Nanobody variants against a DUF7742 domain-containing protein from Rhodobacterales

Target sequence: MRPVQLADLEIAARVVAAQPAPARRAMVKLLCDQADMADIYRLGCGLAHPKFGTGTLMSAAMKHPQPVKPATSEPAFLTSLALLCAHLGGITPVDM

Starting nanobody, numbered sequentially along the chain: EVQLVESGGGLVQAGGSLRLSCVASGITLEDRYLAWYRQPPGNERDWVATISSTMTLYADSVKGRFTVSRDNAKNTLYLQMNSLEPEDTATYYCWDYKLKIWGQGTLVTVSS

This is the structural model for those sequences.
Amino acid sequence: MRPVQLADLEIAARVVAAQPAPARRAMVKLLCDQADMADIYRLGCGLAHPKFGTGTLMSAAMKHPQPVKPATSEPAFLTSLALLCAHLGGITPVDM
Amino acid sequence: EVQLVESGGGLVQAGGSLRLSCVASGITLEDRYLAWYRQPPGNERDWVATISSTMTLYADSVKGRFTVSRDNAKNTLYLQMNSLEPEDTATYYCWDYKLKIWGQGTLVTVSS
């Protein structure tokens, strides 16, 4: 994927936090895979991928349903952000 | 030392099929982002196909004709090429996204 900015992490963490807790790790992997595949697509043909975006984590996350409620708990967001950071850093997440 | 070695290239008539192989050593191909590229004679290297653990992508020029796959037990990436056209004539390379490394290439010549 293209270099990750703080705004990428915020948007992606909201999408992950909208998932049931058991599905969050899978969603993290999916978003990162989509961003990486879109980056390779852009490098190959110079175009944004219609389903996966431009190769940024934000653009991949924006292809998923955005939370429409403020019901995402701060713990759910913080846990999801930690899962994203651990995945991107190549480390095992600490139990939160 | 990490190496990618392509094979299976050759001369084939238009409408024919070939299967290319890319054998890896020094790394395990499972869960990696891998791609096929091709360089037609006298032209720039063009993207063909990409595979990850969850999905595959194809250039529009090869969709429906080419299939990328991976055999983790053999540590090998494949490109199945069907309905070959003279425009598919190129040296084909495998590529690892993480390490940014290329194989040596295998030549495919499609005769009319």

All structures and binding outcomes here are computed, and none comes from an experiment.

1. T50L, in CDR2 of the starting design, has a negative predicted effect. The binder's T50 rests against target M37 and I40, whereas the leucine variant cannot be placed on the target with confidence. Leucine suits such hydrophobic neighbours chemically, so its greater length or different branching may be the problem. The starting design remains the baseline.

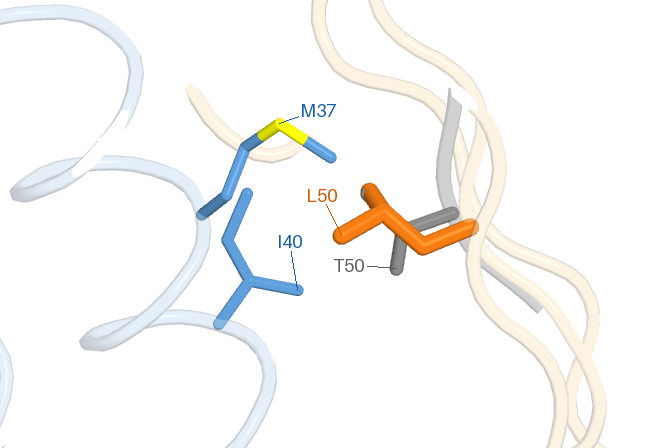
T50L beside target M37 and I40, with the old side chain in gray, the new one in orange and target residues in blue. In every panel, a dashed line is a polar contact in that particular model; the description keeps to bonds found in a majority of the models.

2. Y33W, in CDR1, is predicted to be damaging. The binder's tyrosine hydrogen-bonds to target D33 and D36 and also lies against M37 and I40. With tryptophan, the complex is too uncertain to read contacts from. A larger ring without the hydroxyl is plausibly a poorer partner for the aspartates, and the edit is dropped.

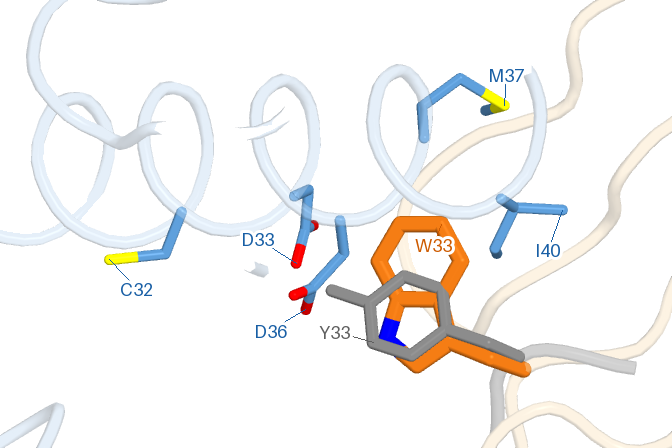
Y33W with target D33, D36, M37 and I40.

3. For M55I, in CDR2, the predicted effect is positive. Isoleucine touches the same target residues as methionine did: D33, Q34, M37 and F52. The contacts therefore don't explain the gain, though a stiffer, branched hydrophobic side chain may settle more readily against M37 and F52. M55I joins the baseline.

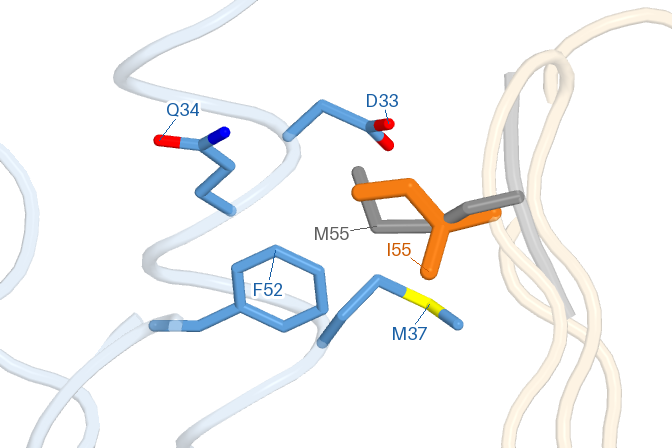
M55I with target D33, Q34, M37 and F52.

4. Y97R, in CDR3, is predicted to be very damaging. In the baseline, Y97 hydrogen-bonds to the backbone of target M1 and to D39, while lying against D36, D39 and I40. Arginine looks like a natural partner for those acids, yet this variant has no reliable binding geometry. Charge complementarity is apparently not enough on this background, so the baseline is unchanged.

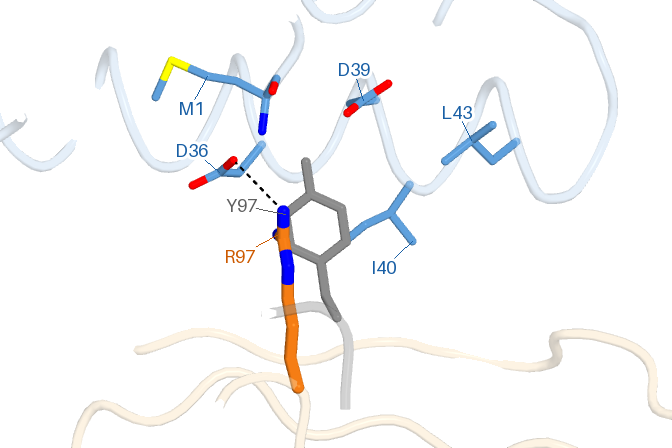
Y97R with target M1, D36, D39 and I40.

5. S53K/Y97N has a strongly negative predicted effect, and the model cannot settle on a complex. In CDR2, lysine replaces a serine that hydrogen-bonds to target K29, potentially bringing like charges together. In CDR3, asparagine is much shorter than the tyrosine that reaches target M1 and D39 and covers I40. Either edit could be responsible, and neither is kept.

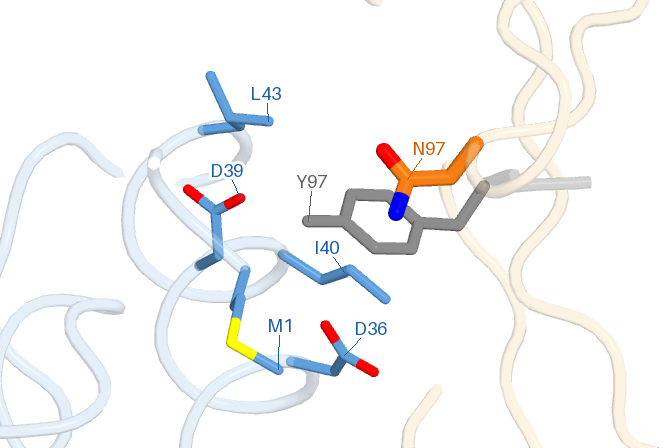
Y97N with target M1, D36, D39 and I40.

6. S52D, in CDR2, is predicted to do severe damage. The binder's small serine sits against target M37, and the aspartate variant yields no trustworthy pose. A carboxylate here would be near both that hydrophobic side chain and the acidic target D33. Repulsion is a reasonable suspect, as is simple crowding. Serine stays.

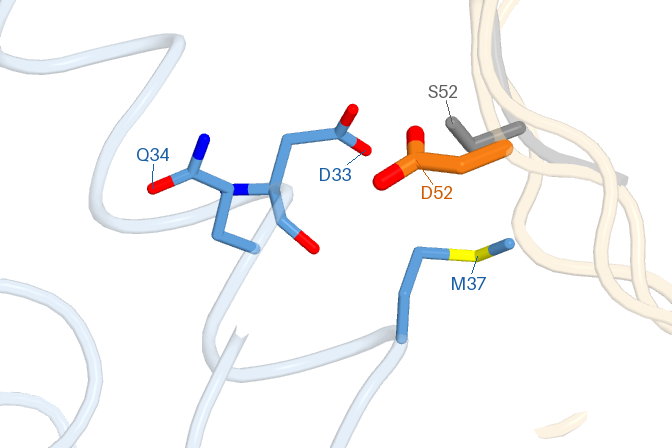
S52D laid onto the earlier design's pose, with target D33, Q34 and M37.

7. With I55Y, the predicted effect is negative. Tyrosine keeps the contacts with target Q34, M37 and F52 and adds a hydrogen bond to Q34, but it no longer touches D33. Elsewhere, binder Y33 loses its hydrogen bond to target D36, binder T54 loses its bond to target D33, and binder W95 leaves target I40. The ring seems to gain its local bond by disturbing the wider interface, and I55 is retained.

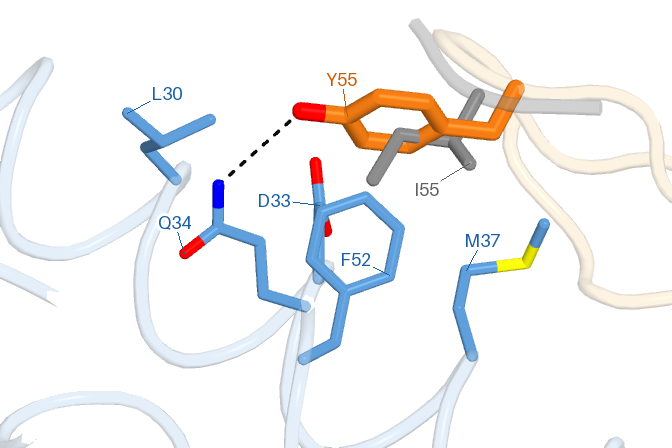
I55Y with target D33, Q34, M37 and F52.

8. Y33R is predicted to be highly advantageous. Where the binder's tyrosine made hydrogen bonds to target D33 and D36, arginine makes salt bridges to both, and it still lies against M37 and I40. Those aspartates are about a helical turn apart, a good arrangement for one broad, positively charged guanidinium group. That pairing probably outweighs the hydrogen bond lost between binder S53 and target K29. The baseline is now Y33R/M55I.

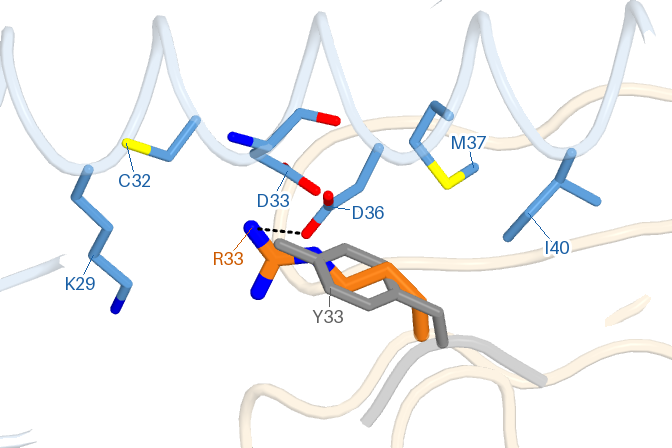
Y33R with target D33, D36, M37 and I40.

9. S52Y/I55Y comes out with a large negative predicted effect. In the current baseline, binder S52 hydrogen-bonds to target D33 as well as touching M37, and binder I55 covers target D33, Q34, M37 and F52. With both turned into tyrosine, the placement of the nanobody becomes uncertain. Two rings may overfill this part of CDR2, but I55Y was already unfavourable alone, so the share due to S52Y is unclear. Both are discarded.

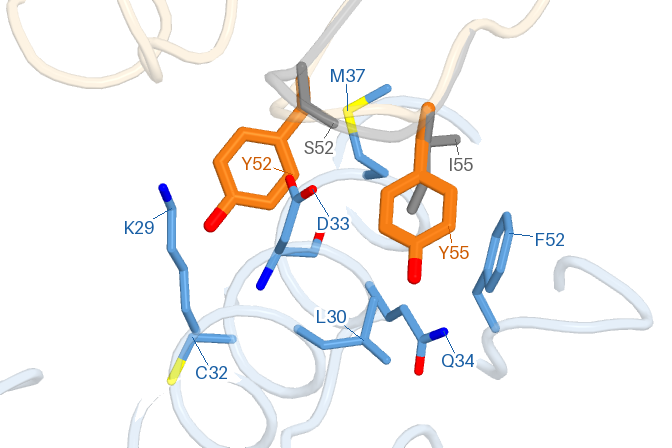
S52Y/I55Y laid onto the earlier design's pose, with target D33, Q34, M37 and F52.

10. T50V/Y97R is predicted to be advantageous. Valine keeps threonine's contacts with target M37 and I40, offering a similar shape with a methyl in place of the hydroxyl. R97 gives up the tyrosine's hydrogen bond to the target M1 backbone, forms salt bridges with D36 and D39, and stays against I40. The binder's framework W47 gains contact with target I40, while binder R33 loses it.

Y97R alone was very damaging in variant 4, so its effect evidently depends on context. R33, V50 or both may help it fit, and the gain cannot be assigned to either new edit separately. Both enter the baseline, which becomes Y33R/T50V/M55I/Y97R.

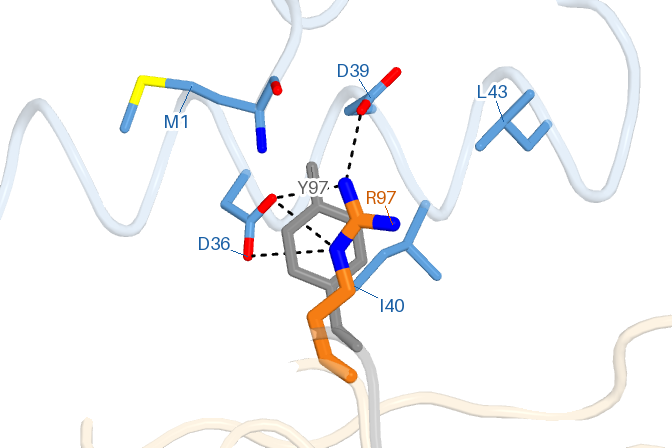
Y97R with target M1, D36, D39 and I40.

11. The predicted effect of I51L/L57F, both in CDR2, is strongly negative. Binder I51 only grazes target M37, whereas binder L57 nestles among target M37, Y41, H49 and F52. The variant gives no dependable complex. Phenylalanine may be too large for the space leucine fills, or the change at 51 may shift the loop; the pair doesn't distinguish these possibilities. Neither edit carries forward.

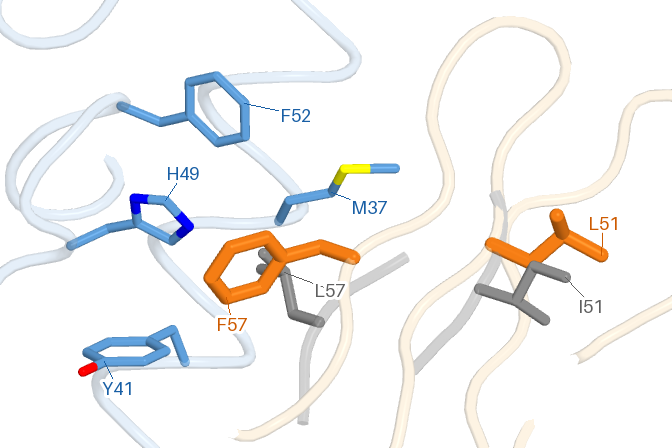
I51L/L57F with target M37, Y41, H49 and F52.

12. V50I is predicted to be very damaging. Isoleucine still touches target M37 and I40, and the visible loss is the contact between binder W47 and target I40. That hardly accounts for so large a drop. Together with T50L, though, it suggests a tight space that takes threonine or valine but has little room for another carbon. V50 stays in the baseline.

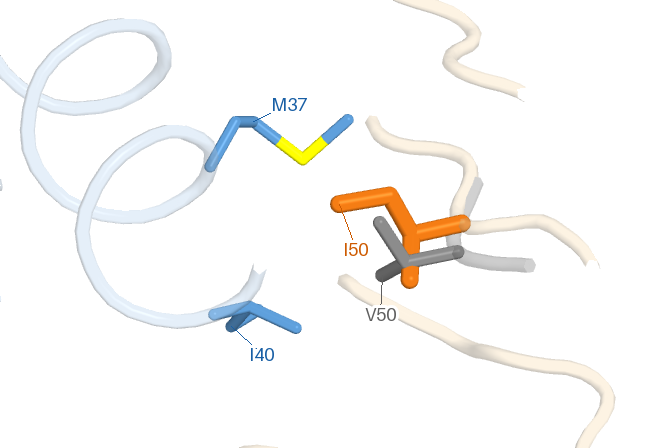
V50I with target M37 and I40.

13. I55Q also has a large negative predicted effect. Isoleucine spans target D33, Q34, M37 and F52, but glutamine holds on to F52 alone. Since methionine is similar in length and kept the whole set, the polar amide is a likelier cause than reach. This site appears to prefer an aliphatic, nonpolar side chain, and isoleucine is kept.

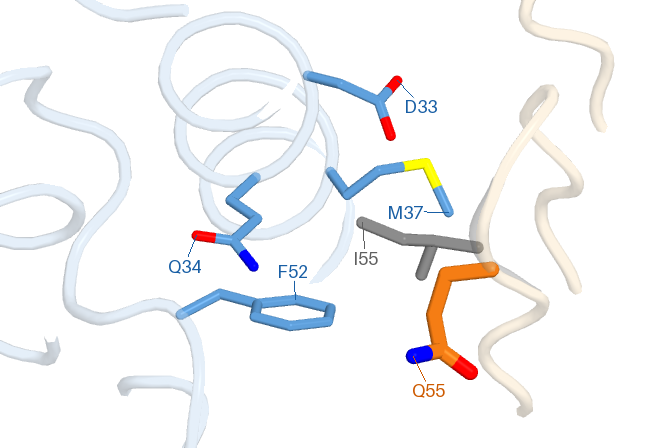
I55Q with target D33, Q34, M37 and F52.

14. S52R is predicted to be severely damaging. It removes the serine that hydrogen-bonds to target D33 and touches M37, and no credible bound arrangement emerges. A positive charge might seem attractive beside that aspartate, but binder R33 already pairs with it. With both aspartate and arginine faring badly at binder position 52, limited space is a better explanation than the sign of the charge. The edit is dropped.

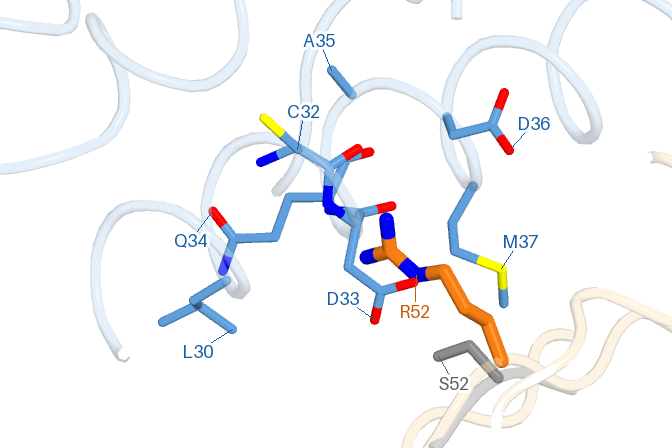
S52R laid onto the earlier design's pose, with target D33, Q34, D36 and M37.

15. For L57G, the predicted effect is sharply negative. Glycine takes away the whole side chain that lay against target M37, Y41, H49 and F52, and the model no longer positions the binder reliably. The edit probably leaves a gap in this largely hydrophobic, aromatic patch and may also loosen the backbone. L57 remains.

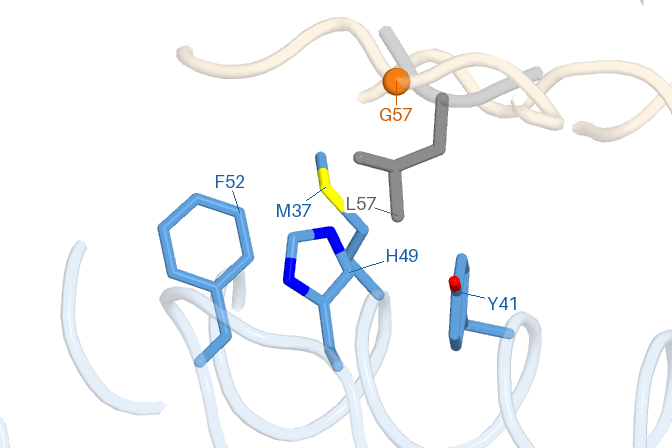
L57G with target M37, Y41, H49 and F52.

16. Y58V/R97K, in CDR2 and CDR3 respectively, is predicted to be highly damaging. Binder Y58 only brushes target Y41, while binder R97 bridges target D36 and D39 and touches I40. The variant's pose is too doubtful to interpret. Lysine keeps the charge but lacks arginine's reach and broad hydrogen-bonding group, and Y58 may support the nanobody's own structure. With the edits made together, the cause stays open, and the baseline stands.

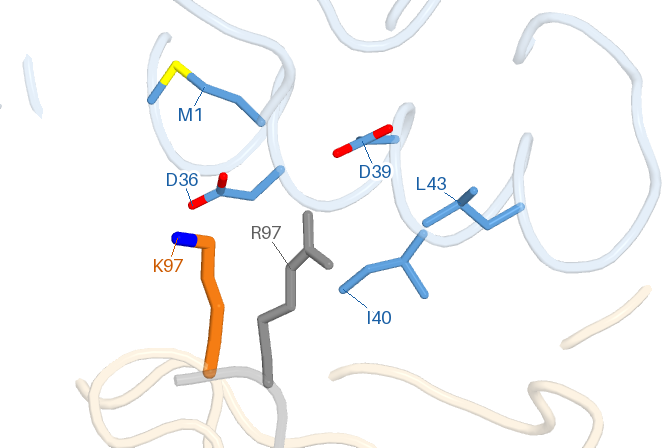
R97K with target D36, D39 and I40.

17. R33M/S52Y carries a heavily negative predicted effect, with no convincing complex to inspect. Methionine cannot make the salt bridges that binder R33 forms with target D33 and D36. Tyrosine, meanwhile, puts a large ring where binder S52 bonds to target D33 and touches M37. Both edits threaten the hold on the same aspartate, and either could explain the result. Neither is adopted.

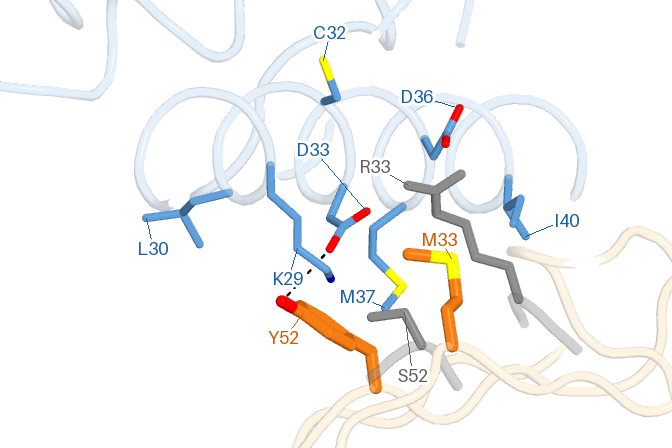
R33M/S52Y with target D33, D36, M37 and I40.

18. S52H is predicted to be very damaging. Histidine can form hydrogen bonds, but the variant produces no well-defined complex to replace the one in which serine meets target D33 and M37. Acidic, basic and ring-shaped replacements have all fared poorly here, and all are larger than serine, which again points to a lack of room. The baseline keeps S52.

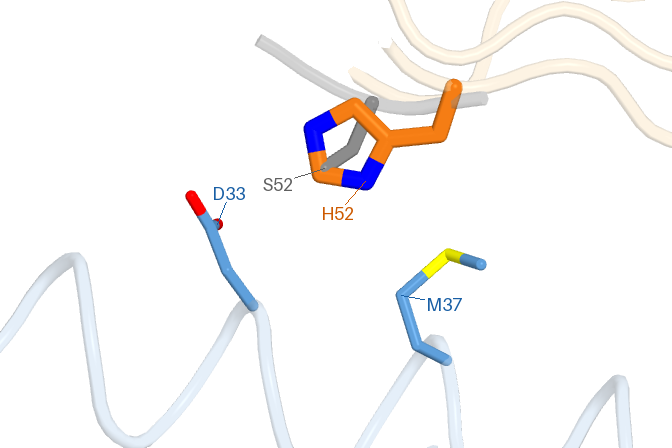
S52H with target D33 and M37.

The best design overall is variant 10, Y33R/T50V/M55I/Y97R. Its predicted binding is far better than that of the starting nanobody, and its interface is modelled with confidence.

Final sequence: EVQLVESGGGLVQAGGSLRLSCVASGITLEDRRLAWYRQPPGNERDWVAVISSTITLYADSVKGRFTVSRDNAKNTLYLQMNSLEPEDTATYYCWDRKLKIWGQGTLVTVSS

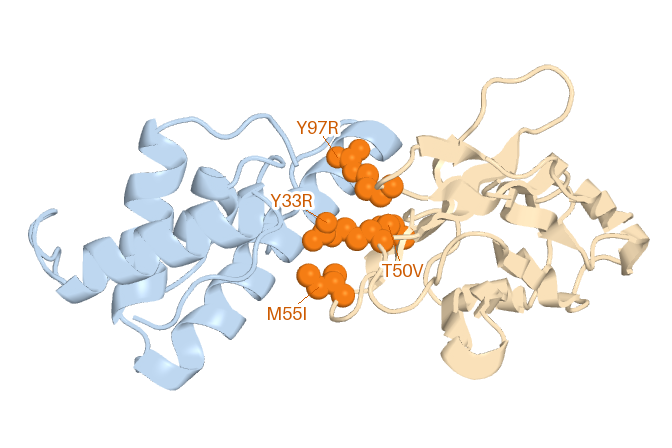
The whole final complex, with the target in pale blue, the binder in pale orange and the side chains that differ from the start as orange spheres.

The predictions favor a binder that reads both the acidic and the hydrophobic sides of the target helix running from about D33 to G44. For the acids, they favor arginine at binder position 33, pairing with target D33 and D36, which is the largest gain from a single edit. Arginine at 97 pairs with target D36 and D39, though it is supported only in the company of R33 and V50. Binder S52 and T54 add hydrogen bonds to target D33.

For the hydrophobic side, the predictions favor closely fitting aliphatic residues around target M37: valine at binder position 50 reaching target I40, isoleucine at 55 reaching target F52, and leucine at 57 against target Y41, H49 and F52. The binder's framework W47 extends this cover over target I40, Y41 and G44.

They disfavor enlarging the binder's S52, going beyond valine's size at 50, placing tryptophan at 33, using tyrosine or glutamine at 55, and stripping away the side chain at 57. Around target M37, a matching charge or an added hydrogen bond seems to help only when the side chain also fits the space.